Engineer: This site on an HTH hxlR-type domain-containing protein from Actinomycetota mixes exposed hydrophobic side chains with charged ones. How can a nanobody cover the former while accommodating the latter?

The target is: MATIYACSSGAHRFNEFRQSLPGVSPTTLSERLEQLEAAGIVERRLVAGRPPHAEYALTSRGERLALAVAGLLEH

The starting nanobody is: QVQLQESGGGLVQAGGSLRLSCKASGIILSRYTTTWYRQAPGKERELVALIEPYGVRATVDSVKGRFTISRDNVQNTVYLEMNNLKPEDTAVYYCNAQNPDTDEEYWGQGTQVTVSS

Analyst: Initially, its CDR2 covers target F14, L46 and H53, while CDR3 meets target R50 and P51. Numbering is sequential along each chain, not an antibody scheme. All structures and binding outcomes here are computer predictions, not measurements.

Engineer: Call the best design so far the reference. Suppose it carries the swap L50→N. Does it become a poorer binder?

Analyst: No, it is predicted to be about as good, so the reference stays. Asparagine gives up leucine's packing against target P52 and H53, keeps target L46, and hydrogen-bonds to the P52 backbone, plausibly an even trade.

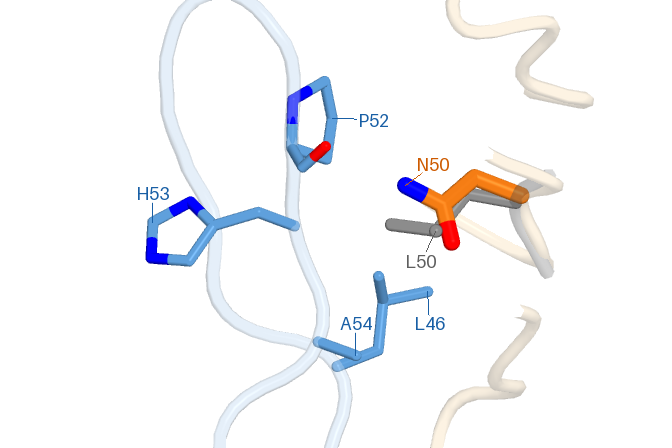
L50→N beside target L46, P52 and H53, with the old side chain gray, the new orange and target residues blue. Dashes in these pictures mark polar contacts in a single prediction; some don't hold up in repeat predictions, and the text doesn't count them.

Engineer: Does the R31→T + G55→N variant bind more tightly than the reference?

Analyst: Yes, it is predicted to, and becomes the reference. Neither residue at CDR1 position 31 holds a steady contact, while N55 in CDR2 newly grazes target S30 and E34. That hardly explains the gain, and neither swap can be singled out.

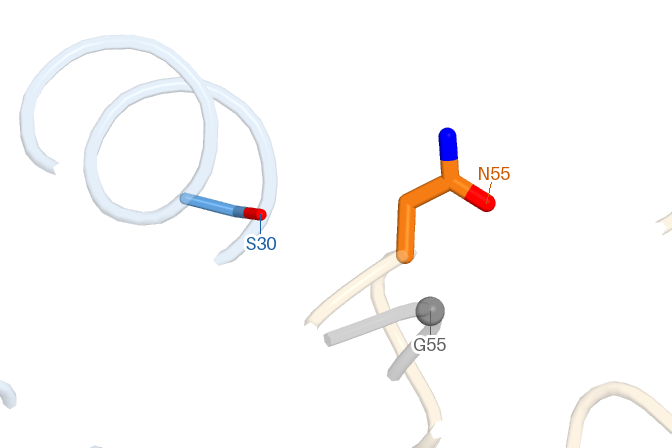
G55→N beside target S30.

Engineer: How would you describe the impact of Y54→F + V56→I?

Analyst: Negligible, by prediction, so neither is kept. Both CDR2 positions stay against target F14. F54 loses a backbone hydrogen bond to target S30 but reaches target R18, and I56 adds packing against S30, perhaps compensating.

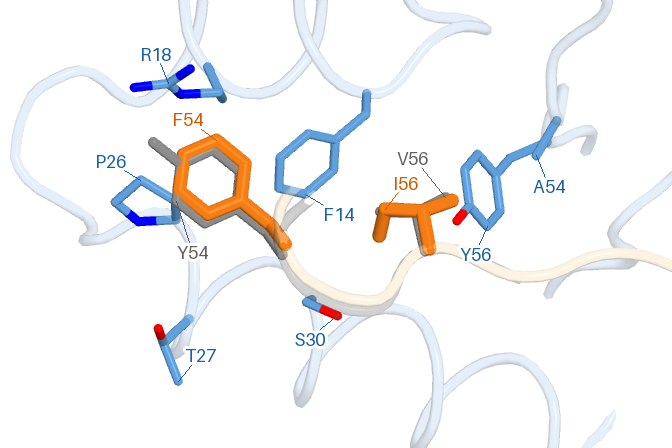
Y54→F + V56→I among target F14, R18, P26 and S30.

Engineer: Suppose Y54→R + T59→I is present. Is the binder poorer?

Analyst: Yes, it is predicted to be poorer. R54 hydrogen-bonds to target N15 but abandons target F14, P26 and S30, and may be repelled by nearby target R18. Position 59 still only brushes target L46. Binder E52 gains a salt bridge to target R13, while binder R57 loses its bridge to target E34.

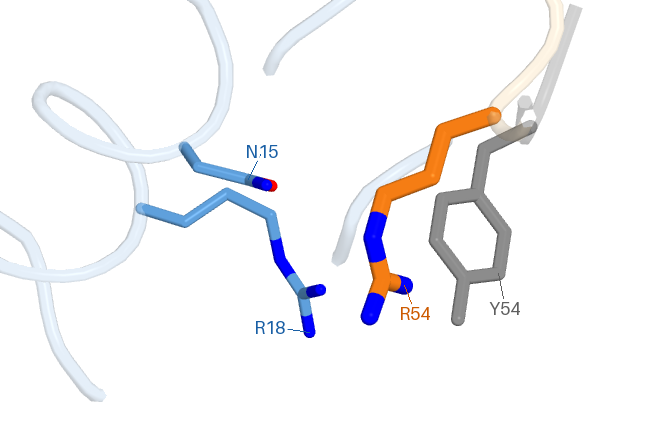
Y54→R near target N15 and R18, with the old binder overlaid on the new pose.

Engineer: Does A58→S + Q98→L bind more tightly than the reference?

Analyst: No, about as tightly in the prediction, so both are dropped. S58 keeps target L46 but loses R44, and L98 in CDR3 lies against target R50 and P51 as glutamine does. Binder D103 gains a salt bridge to target R50, while framework L47 loses target A48.

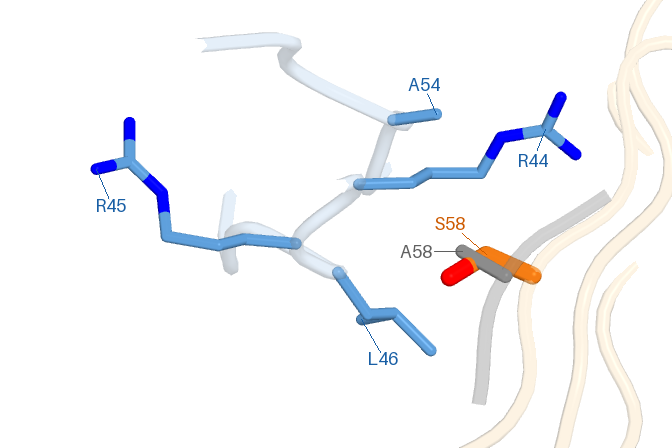
A58→S beside target R44, L46 and A54.

Engineer: What impact does L50→N have on the current reference?

Analyst: Positive, by prediction, and it is carried forward. Asparagine again trades packing for a hydrogen bond to the target P52 backbone. Binder V60 now meets target L46, and binder T35 leaves P52. Since this swap is neutral in the starting design, its value seems to depend on T31, N55 or both.

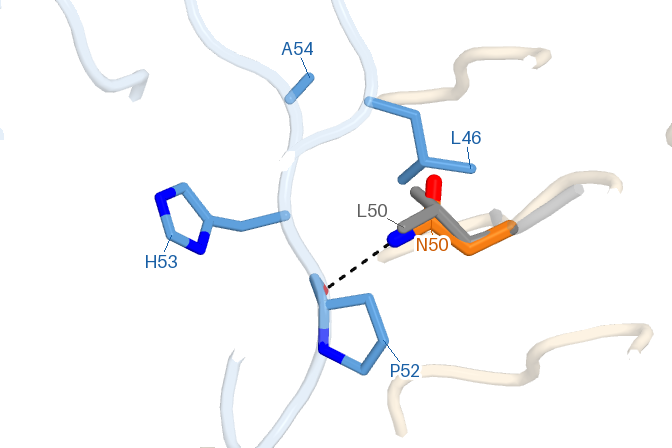
L50→N beside target L46, P52 and H53.

Engineer: Suppose it carries Y54→G + E105→S. Is it a poorer binder?

Analyst: Yes, far poorer, as computed. Glycine has no ring to cover target F14 and only skims target P26 and S30. In CDR3, serine forfeits the salt bridge to target R50. Binder L47 and V60 also lose packing, so the blame cannot be apportioned.

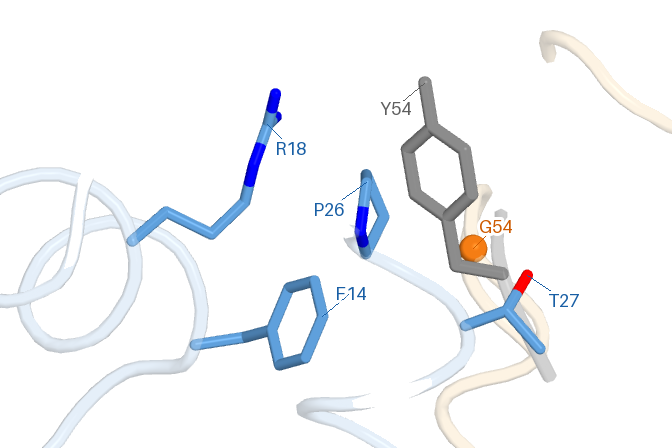
Y54→G near target F14, R18 and P26.

Engineer: Does Y54→V + Q98→W bind more tightly than the reference?

Analyst: No, predicted binding is weaker. Valine reaches target F14 but loses P26 and the backbone bond to target S30. Tryptophan keeps glutamine's partners, target R50 and P51, so the shorter residue at 54 is the likelier cause.

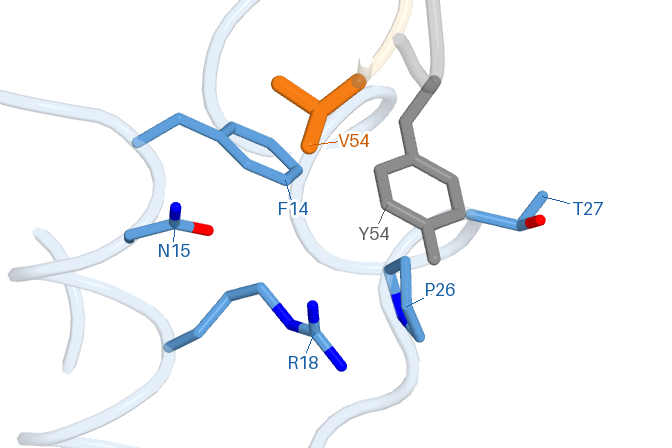
Y54→V near target F14, R18 and P26.

Engineer: How would you describe the impact of V56→I + A58→S?

Analyst: Positive, the prediction says, making this the reference. I56 stays against target F14, while S58 keeps target L46 but loses R44 and A54. Binder V60 also leaves L46. Isoleucine may cover F14 better, but the contacts don't explain the gain, and each swap also appears in an earlier neutral pair.

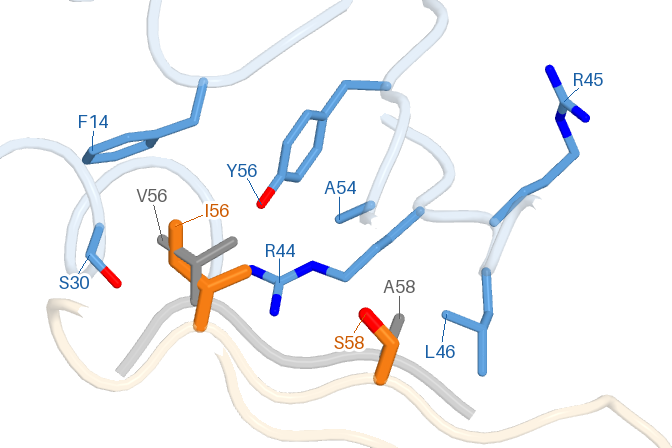
V56→I + A58→S among target F14, R44, L46 and A54.

Engineer: Suppose S58→R is added. Does binding suffer?

Analyst: Yes, predicted binding falls sharply. Serine rests against target L46, whereas the arginine variant cannot be placed reliably. A long cation may be too bulky here, or repelled by target R44.

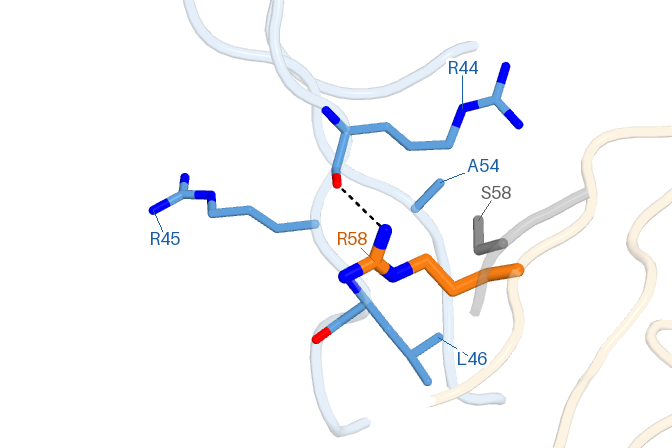
S58→R beside target R44, L46 and A54.

Engineer: Does the Y54→Q variant bind more tightly?

Analyst: No, far less tightly, as modelled. Glutamine still touches target F14 but loses P26 and the backbone bond to target S30. A flexible polar chain apparently cannot replace a broad ring.

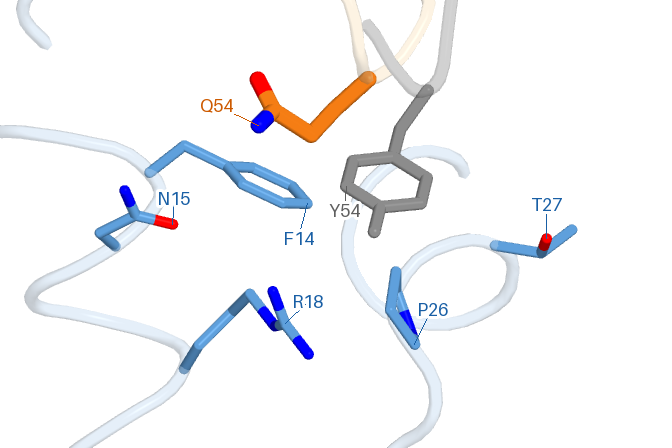
Y54→Q near target F14, R18 and P26.

Engineer: What is the impact of Y54→F + R57→Y?

Analyst: Negative, by prediction. F54 preserves tyrosine's contacts. Y57 keeps the backbone bond to target R44 but replaces the salt bridge to target E34 with a hydrogen bond. That points to the lost charge, though the pair doesn't isolate it.

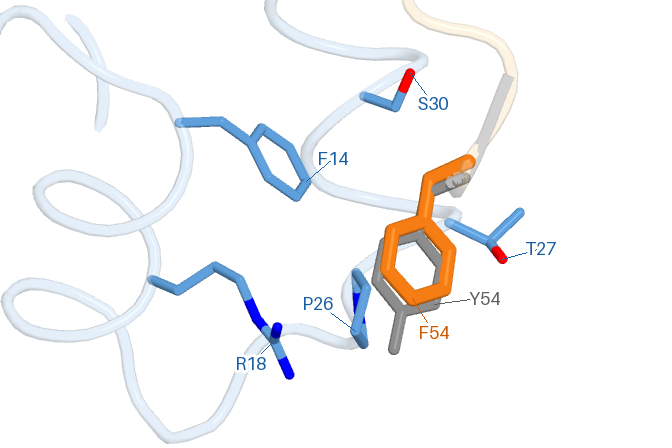
Y54→F among target F14, P26 and S30.

Engineer: Suppose N50→L + Q98→L is present. Is the binder poorer?

Analyst: Yes, it is expected to be. L50 packs against target L46 and P52, but its side chain cannot hydrogen-bond to the backbone. L98 retains target R50 and P51, and binder L47 loses target A48. The result fits asparagine's advantage once T31 and N55 are present.

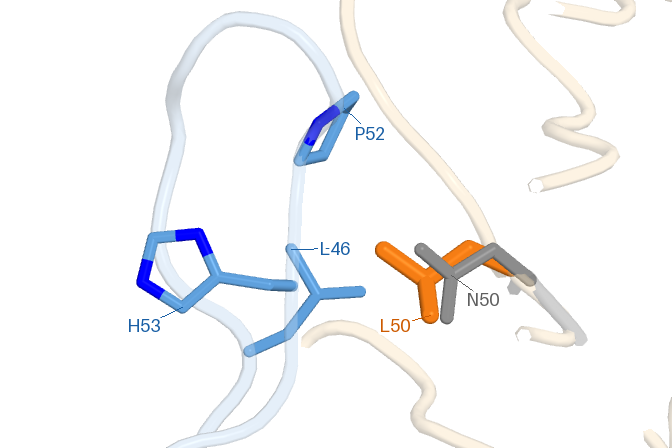
N50→L beside target L46, P52 and H53.

Engineer: Does I56→F + S58→N bind more tightly than the reference?

Analyst: No, predicted binding is far weaker. The reference residues sit against target F14 and L46, but the variant has no trustworthy placement. Both replacements are larger, so crowding is plausible.

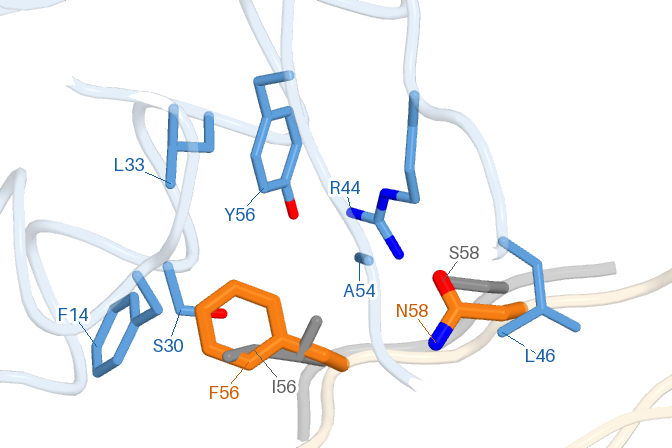
I56→F + S58→N among target F14, S30, R44 and L46.

Engineer: How would you describe the impact of Y54→G alone?

Analyst: Strongly negative, as computed. Packing against target F14 and P26 disappears, and the bond to target S30 fades to a graze. Removing this side chain is costly even with binder E105 intact.

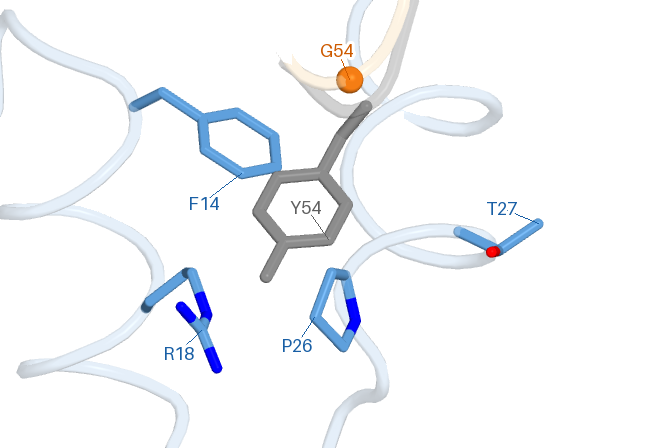
Y54→G near target F14, R18 and P26.

Engineer: Suppose it carries E52→P + T59→H. Does it become a poorer binder?

Analyst: Yes, far poorer by prediction, with no dependable bound structure. Binder E52 normally lies against target H53 and hydrogen-bonds to the target A54 backbone. Proline would remove that side chain and might distort CDR2. T59 only brushes target L46, but histidine could contribute too.

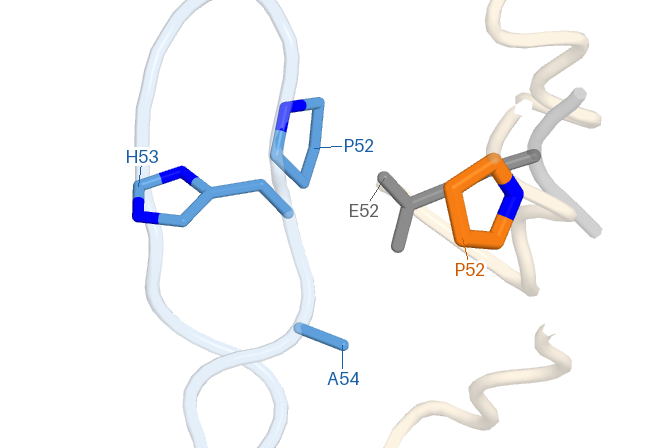
E52→P beside target P52, H53 and A54.

Engineer: Which design comes out best?

Analyst: The one carrying R31→T + L50→N + G55→N + V56→I + A58→S. It is predicted to bind far better than the start, with moderate confidence in its interface.

Its sequence is: QVQLQESGGGLVQAGGSLRLSCKASGIILSTYTTTWYRQAPGKERELVANIEPYNIRSTVDSVKGRFTISRDNVQNTVYLEMNNLKPEDTAVYYCNAQNPDTDEEYWGQGTQVTVSS

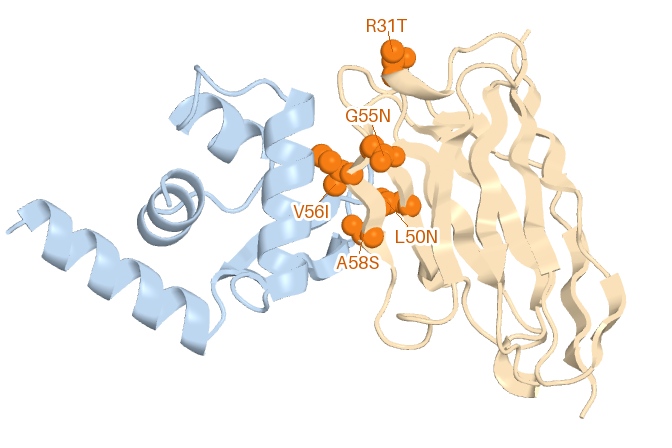
The final complex, with the target pale blue, the binder pale orange and side chains that differ from the start as orange spheres.

Engineer: So what does this target want from a binder?

Analyst: The predictions favor an aromatic ring at binder position 54 over target F14 and P26, with a branched aliphatic residue at 56 alongside. They favor a small residue at 58 against target L46 and, in this background, asparagine at 50 bonding to the target P52 backbone. Paired swaps suggest keeping binder R57 for target E34, and binder E52 for target H53 and the A54 backbone.

Around that core, framework L47 covers target L46, A48 and P52. Binder T33, Q98 and P100 meet target P51, and an acidic CDR3 residue pairs with target R50. The predictions disfavor small or flexible polar residues at 54, arginine at 58, and enlarging I56 and S58 together.